Sequence changes in a designed minibinder against the archaeal cell division protein SepF

The target is the cell division protein SepF from Archaea, possibly one domain of it. No laboratory measurement enters this note; structures and binding effects alike are computational predictions.

Target sequence: MDLDLSDYEEVVENEPAEMYIRIAELNNLNDIPDLKKEIYNGNMLLVDISLIKQDKFNLDRAIKELKQVVEDTHGDIAGIGEDQIILAPMGVRINRSKIIGAKK

Starting design, an 87-residue minibinder and the first baseline: MSEEEEYMREIYEEAMEESPGNPELQKRLRELYREFMELFEEEEDEERREALIILASAAFSILEDLAAKGISASSFSVKIEEIKKKN

In the modelled complex, the binder's strand 1 (residues 76–82) pairs through its backbone with the target strand around Ala17–Ile23. Helix 3 lies across target residues Met44, Leu46, Ile80 and Ile86, with Leu55 and Ile54 supplying much of the nonpolar contact. Glu47, on the same helix, hydrogen-bonds to the backbone of target Glu82 and Asp83. Helix 1 touches target Lys98 and Ile100 through Tyr7, Ile11 and Glu4.

1. Step 1 combines Tyr7→Phe, Leu55→Asn, Phe76→Val and Glu82→Gln. For binding to the target, this set is predicted to be strongly detrimental, and the baseline stays. Before the change, binder Leu55 sits against target Ile21, Met44, Leu46 and Ile86; Tyr7 meets Ile100, Phe76 meets Ala17 and Glu82 meets Ile23. The model finds no trustworthy placement for the variant. Putting a polar Asn among four nonpolar residues is a likely contributor, but the four mutations are not separated.

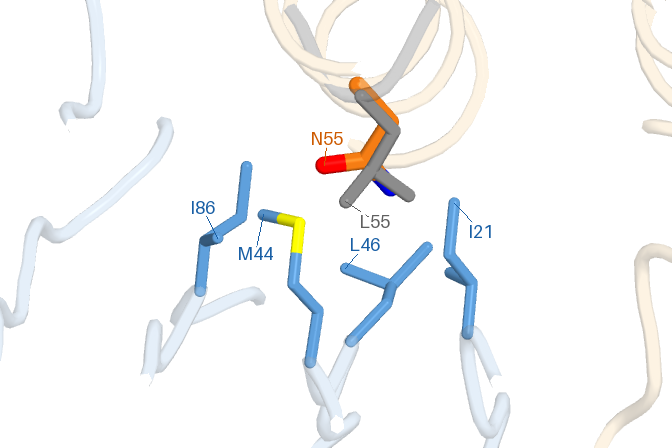
Leu55→Asn in the binder, with the variant laid onto the earlier design's pose; the old side chain is gray, the new one orange, and target residues Ile21, Met44, Leu46 and Ile86 are blue. Each close-up shows one of several predicted models, with close polar atoms joined by dashes; a bond that most other predictions lack is treated as absent in the text.

2. Step 2 applies Glu3→Lys, Phe36→His, Glu47→Asp and Glu81→Phe. Carrying them, the complex with the target is predicted to be far less stable than the baseline, which is retained. Binder Phe81 keeps the strand pairing with target Ile21 and Ile23 and lies against Tyr20 and Arg22, but the salt bridge from Glu81 to Arg22 is gone. Asp47 loses the hydrogen bonds to the target's Glu82 and Asp83 backbone, and His36 has only marginal contact with Ile21. Residue 3 has no steady target contact either way. The lost polar contacts probably matter, though their shares are unknown.

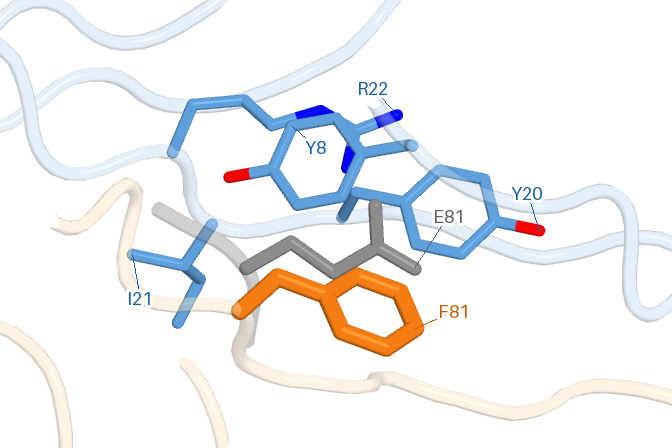
Glu81→Phe in the binder, with the old binder laid onto the new pose, near target residues Tyr8, Tyr20, Ile21 and Arg22.

3. Step 3 makes one mutation, Phe76→Asn, at the start of strand 1. The variant shows much poorer predicted binding, and the baseline is kept. Phe76 rests on target Ala17; with Asn76 the model no longer gives a dependable complex. Since nothing else changes, the loss belongs to this substitution. A plausible reason is the exchange of a large aromatic side chain for a small polar one.

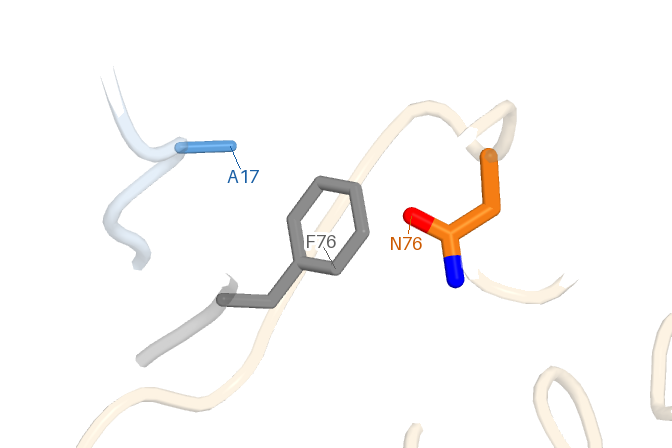
Phe76→Asn in the binder, with the variant laid onto the earlier design's pose, near target Ala17.

4. Step 4 pairs Glu4→Lys on helix 1 with Glu82→Asp on strand 1. When both are applied, contact with the target should persist essentially unchanged, so the baseline stays. Lys4 still lies against target Ile100, while the shorter Asp82 has only slight contact with Ile23. Elsewhere, binder Tyr7 gains a hydrogen bond to the backbone of target Lys98, and Glu14 gains a salt bridge with that lysine. These gains may offset the weaker contact at 82.

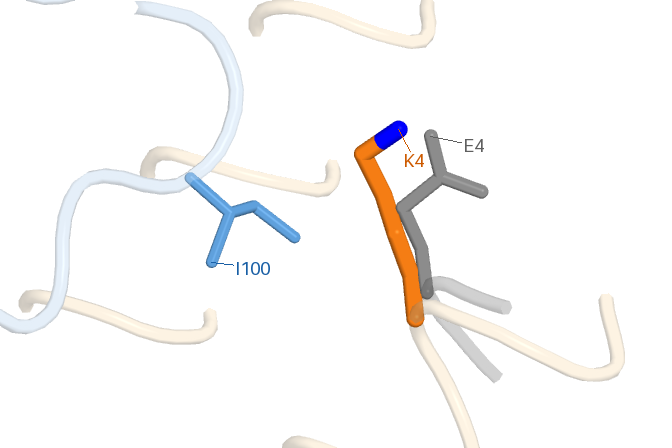
Glu4→Lys in the binder, near target Ile100.

5. Step 5 introduces Ile11→Val on helix 1 and Ser75→Gly in the loop before strand 1. When they enter the baseline, predicted binding is left essentially unchanged, and neither is adopted. Val11 still touches target Lys98, and Gly75 keeps the backbone pairing with target Ala17. That pairing does not need the serine side chain, which probably explains the tolerance at 75.

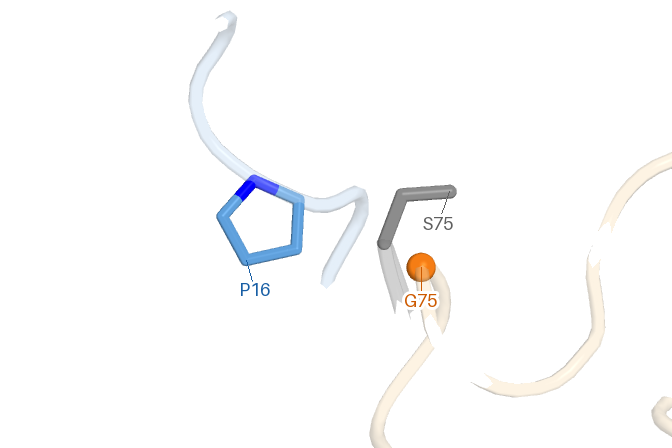
Ser75→Gly in the binder, near target Pro16.

6. Step 6 tests Glu4→Arg, Ile54→Leu, Leu55→Ala and Glu81→Met. It is this combined variant whose binding is assessed here, and that binding is predicted to be far weaker than the baseline's, which remains. Ile54 had covered target Ile86, Lys98 and Ile99, Leu55 the neighboring nonpolar patch, and Glu81 had bridged to Arg22. No reliable pose is found for the variant. Trimming Leu55 to Ala removes nonpolar bulk and may contribute, but no single mutation can be blamed.

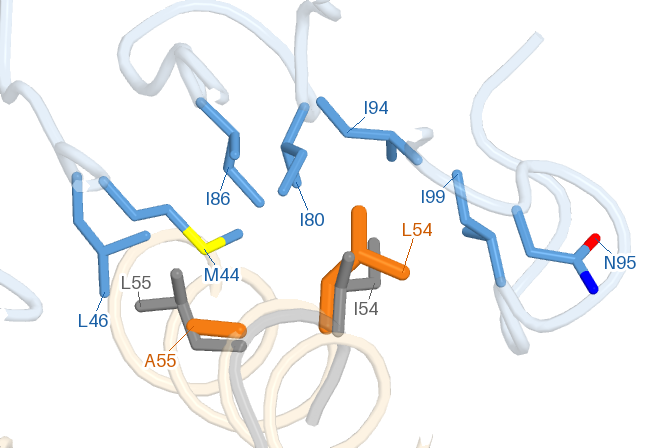
Ile54→Leu and Leu55→Ala in the binder, near target residues Met44, Leu46, Ile80, Ile86, Ile94, Asn95 and Ile99.

7. Step 7 combines Glu47→Asp, Ser57→Thr, Ser77→Thr and Glu81→Phe. For binding to the target, the set is predicted to be detrimental, and the baseline is not replaced. Asp47 touches target Ile80 and Gly81 but loses the hydrogen bonds to Glu82 and Asp83. Phe81 again lies against Tyr20 and Arg22 without the salt bridge. Thr77 keeps its backbone pairing and adds contact with Glu18, whereas Thr57 gives up a marginal contact. Helix 1 also loses its contacts with Lys98 and Ile100. Fewer polar and helix 1 contacts fit the decline, without singling out a cause.

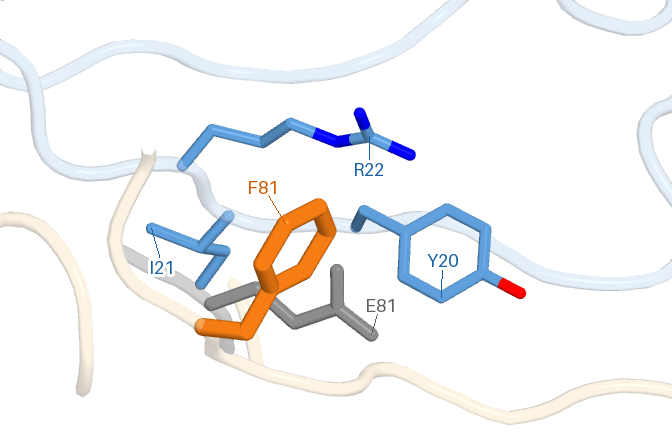
Glu81→Phe in the binder, near target residues Tyr20, Ile21 and Arg22.

8. Step 8 is Glu82→Arg alone, at the end of strand 1. Carrying it, the complex is predicted to be about as stable as the baseline, which is kept. Either side chain lies against target Ile23. The contact apparently relies on the side chain's length rather than its charge.

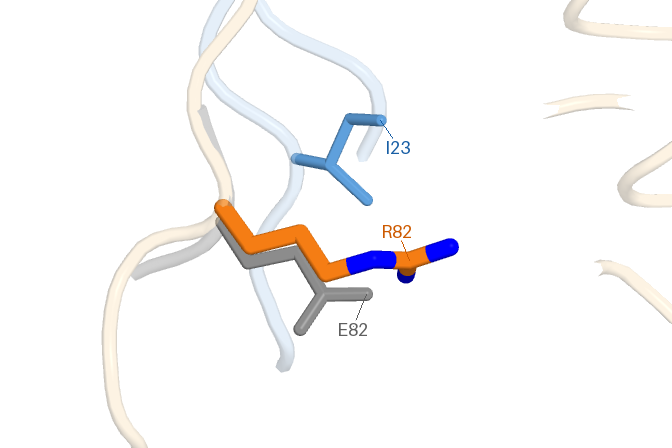
Glu82→Arg in the binder, near target Ile23.

9. Step 9 is Val78→Ile alone, in the middle of strand 1. The variant shows better predicted binding and becomes the new baseline. Both side chains contact target Ile21. Isoleucine is slightly larger and equally nonpolar, so it probably covers this neighbor more fully.

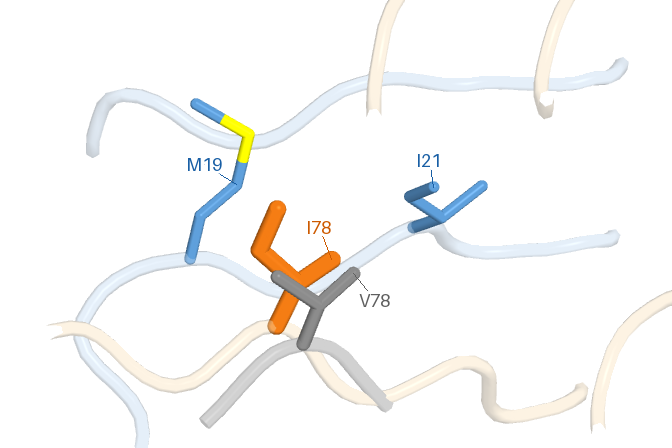
Val78→Ile in the binder, near target residues Met19 and Ile21.

10. Step 10 adds Ser77→Asn and Glu82→Arg to the Ile78 design. When both are applied, predicted contact with the target should strengthen, and both are carried forward. Asn77 rests on target Ala17 and pairs through its backbone with Glu18 and Met19, where Ser77 had paired with Met19 only. Arg82 stays on Ile23, and binder Arg48 gains a salt bridge with Asp48 of the target. Arg82 was neutral alone in the starting design, which hints at a role for Asn77 but does not prove it.

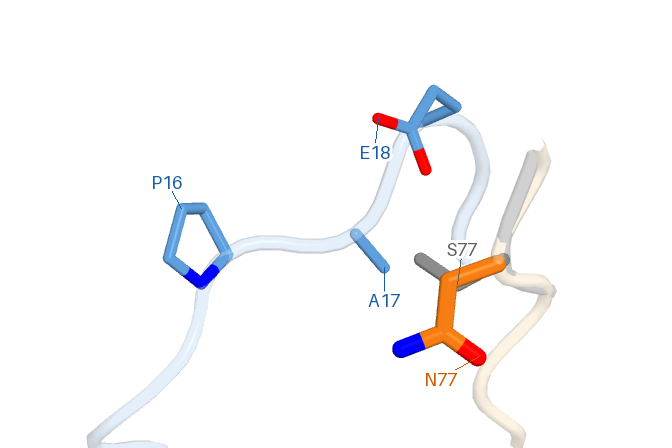
Ser77→Asn in the binder, near target residues Pro16, Ala17 and Glu18.

11. Step 11 combines Glu47→Asp with Lys85→Arg. When they are introduced into the baseline, predicted binding is left essentially unchanged, and neither is kept. Asp47 touches target Ile80 but forfeits the hydrogen bonds to the Glu82 and Asp83 backbone. Arg85 preserves the salt bridge with target Asp31, as expected from its matching charge. The contacts do not explain why the loss at 47 costs so little here.

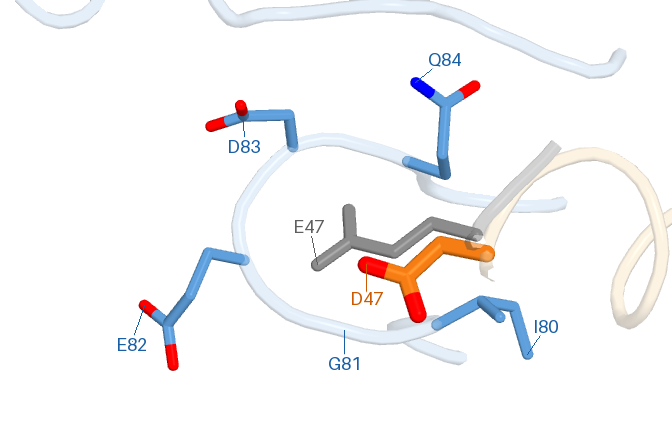
Glu47→Asp in the binder, near target residues Ile80, Gly81, Glu82, Asp83 and Gln84.

12. Step 12 changes two strand 1 residues, Lys79→Arg and Glu81→Ile. It is this double variant whose binding is assessed here, and that binding is predicted to be weaker than the baseline's, which stands. Arg79 keeps its backbone pairing and its contact with target Tyr20 but leaves Ala17. Ile81 touches Tyr20 and Arg22, yet loses the salt bridge with Arg22 and the pairing with Ile23. An uncharged side chain beside Arg22 is a likely weakness, although the two mutations are not separated.

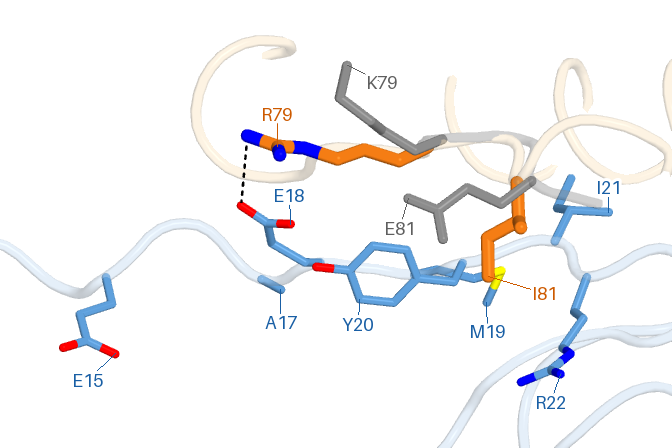
Lys79→Arg and Glu81→Ile in the binder, near target residues Glu15, Ala17, Glu18, Met19, Tyr20, Ile21 and Arg22.

13. Step 13 joins Glu14→Leu on helix 1 with Ile54→Asp on helix 3. For binding to the target, the pair is predicted to be strongly detrimental, and the baseline remains. Glu14 had formed a salt bridge with target Lys98, while Ile54 had covered Ile86, Lys98 and Ile99. The variant has no dependable pose. A charged Asp among nonpolar neighbors is a probable contributor, as is the lost salt bridge.

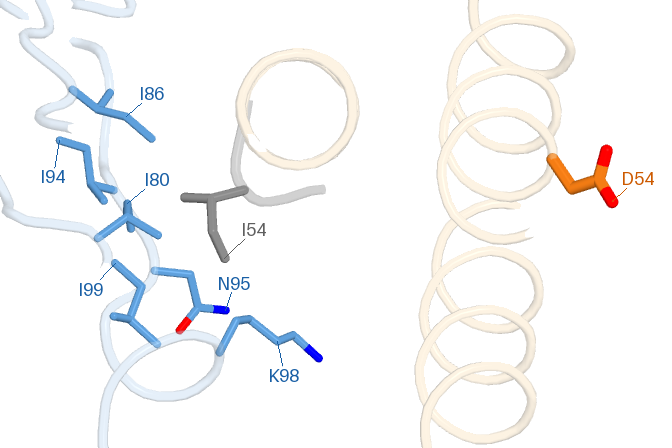
Ile54→Asp in the binder, with the variant laid onto the earlier design's pose, near target residues Ile80, Ile86, Ile94, Asn95, Lys98 and Ile99.

14. Step 14 applies Tyr7→Met, Ile11→Ala, Glu47→Val and Glu81→Arg. Carrying them, the complex is predicted to be far less stable than the baseline, which is unchanged. Met7 touches target Lys98 and Ile100, but Ala11 loses steady contact. Val47 meets Ile80 and Gln84 without the former hydrogen bonds. Arg81 retains its backbone pairing and Tyr20 contact but not the salt bridge; placing it near target Arg22 sets like charges together, one likely factor among several.

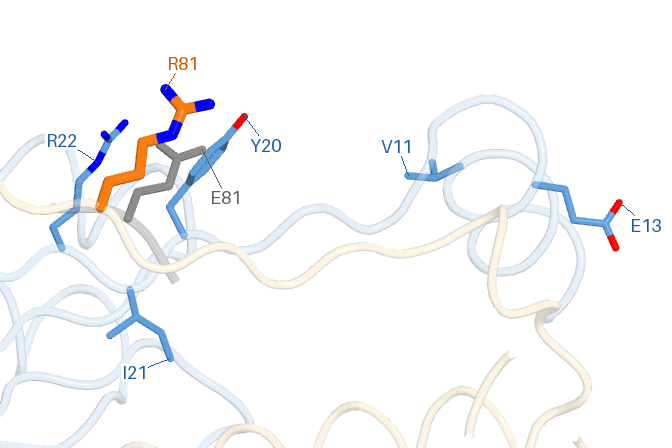
Glu81→Arg in the binder, near target residues Val11, Glu13, Tyr20, Ile21 and Arg22.

15. Step 15 combines Met1→Pro, Glu4→Gln, Phe76→Val and Lys85→Arg. The variant shows better predicted binding, and all four mutations enter the new baseline. Residues 1 and 4 lack steady target contact before and after. Val76 makes only light contact with target Pro16, Ala17 and Met19, where Phe76 had rested on Glu18 and Met19, and Arg85 loses the salt bridge with Asp31. Meanwhile, Ser75 and Asn77 gain backbone pairing with Ala17, and Lys79 gains a salt bridge with Glu18. These gains may outweigh the losses, but the benefit cannot be assigned to one mutation.

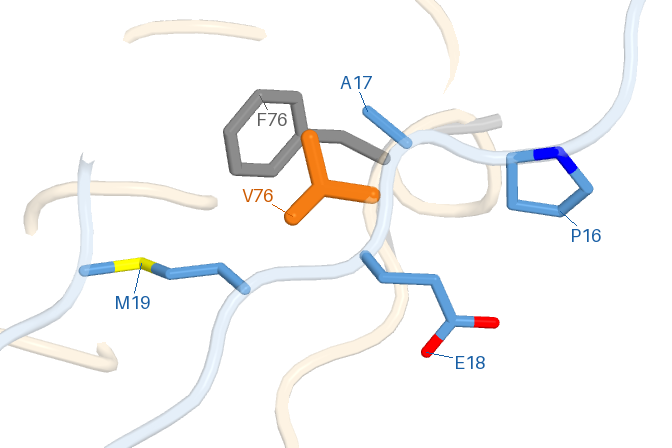
Phe76→Val in the binder, near target residues Pro16, Ala17, Glu18 and Met19.

16. Step 16 pairs Leu39→Ile on helix 2 with Lys79→Glu on strand 1. When both are applied, predicted contact with the target should weaken, and the baseline is retained. Ile39 makes firmer contact with target Ile23. Glu79 keeps the backbone pairing and Tyr20 contact, but the salt bridge with Glu18 gives way to two like charges side by side. That reversal is the likeliest reason, though Leu39→Ile is not tested separately.

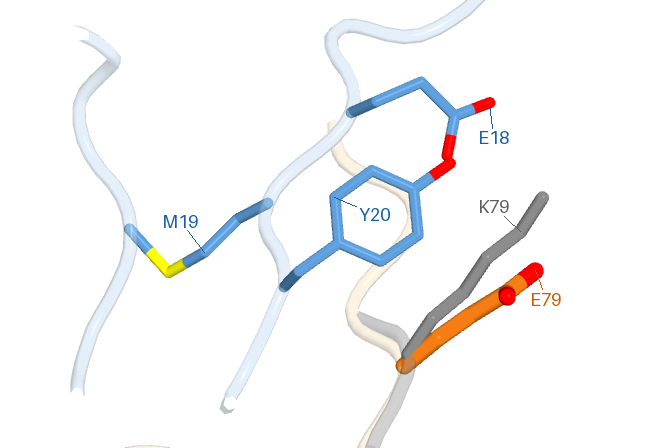
Lys79→Glu in the binder, near target residues Glu18, Met19 and Tyr20.

17. Step 17 combines Ser75→Phe and Asn77→Asp. When they are introduced into the baseline, predicted binding is weakened, and neither is adopted. Both positions keep their backbone pairing with the target. Asp77, however, loses the contact with Pro16 and brings a negative charge near Glu18, a probable source of repulsion. Phe75 gains no recorded contact for its bulk.

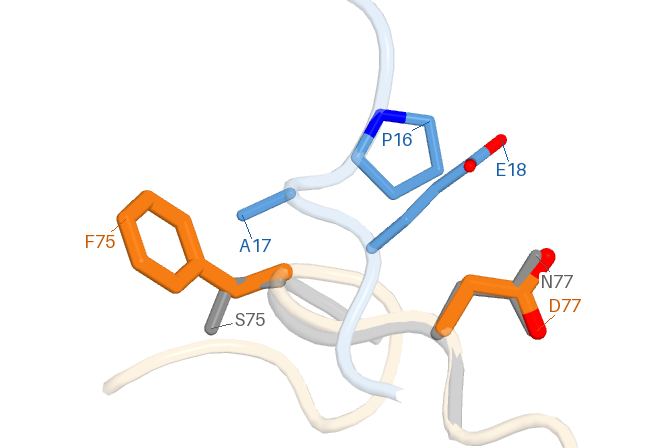
Ser75→Phe and Asn77→Asp in the binder, near target residues Pro16, Ala17 and Glu18.

18. Step 18 changes adjacent loop residues, Ser74→Arg and Ser75→Leu. It is this double variant whose binding is assessed here, and that binding is predicted to be weaker than the baseline's, which stays in place. Arg74 grazes target Pro16 just as Ser74 did, and Leu75 keeps the backbone pairing with Ala17. The recorded contacts therefore do not explain the decline.

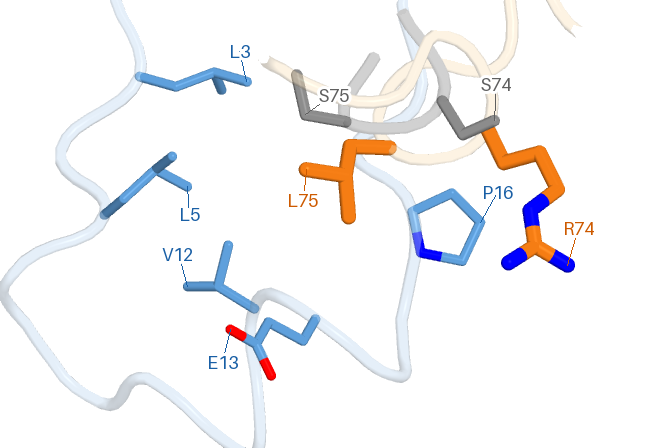
Ser74→Arg and Ser75→Leu in the binder, near target residues Leu3, Leu5, Val12, Glu13 and Pro16.

The best design is the one from step 15, carrying Met1→Pro, Glu4→Gln, Phe76→Val, Ser77→Asn, Val78→Ile, Glu82→Arg and Lys85→Arg. It is predicted to bind far better than the starting design.

Final design: PSEQEEYMREIYEEAMEESPGNPELQKRLRELYREFMELFEEEEDEERREALIILASAAFSILEDLAAKGISASSVNIKIERIKRKN

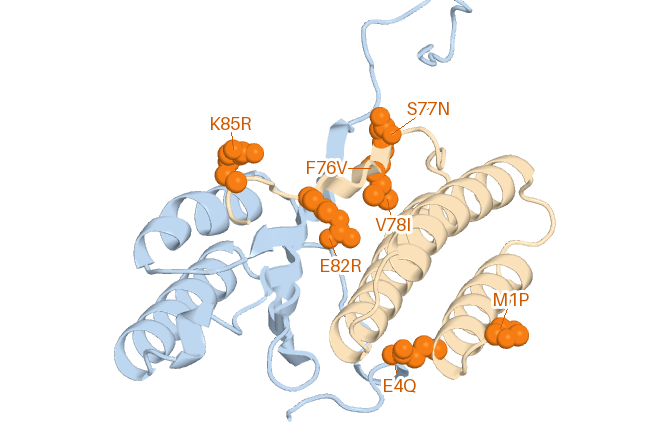
The whole final complex, with the target pale blue, the binder pale orange, and the side chains that differ from the start shown as orange spheres.

What this target wants from a binder, as far as the predictions show, is a nonpolar helix beside a well-paired strand whose charges complement its own. On helix 3, they favor keeping Leu55 and Ile54 against the target's nonpolar patch: every set that alters either one fares much worse, though neither is tested alone. Glu47 offers hydrogen bonds to the target backbone, but Asp47 is tolerated in one pairing.

On strand 1, isoleucine at 78 has the clearest support, because it improves the prediction on its own. Glu81 suits target Arg22, and every set replacing it with Phe, Met, Ile or Arg loses ground. Lys79 suits target Glu18; sets with Arg or Glu there also do worse, and Glu adds like charge. Asn77 appears in a favorable pair, whereas Asp77 appears in an unfavorable one. Position 82 accepts Glu or Arg equally when tested alone. At 76, asparagine is best avoided, while valine occurs in both a failing and a successful set, so its effect depends on context or companions.

At 75, a small residue is the safer choice: glycine is tolerated, while the sets with Phe or Leu decline. On helix 1, Glu14 can pair with target Lys98, and Val can stand in for Ile11. In general, the predictions advise against polar or charged residues in the nonpolar patch and like charges beside target Glu18 or Arg22.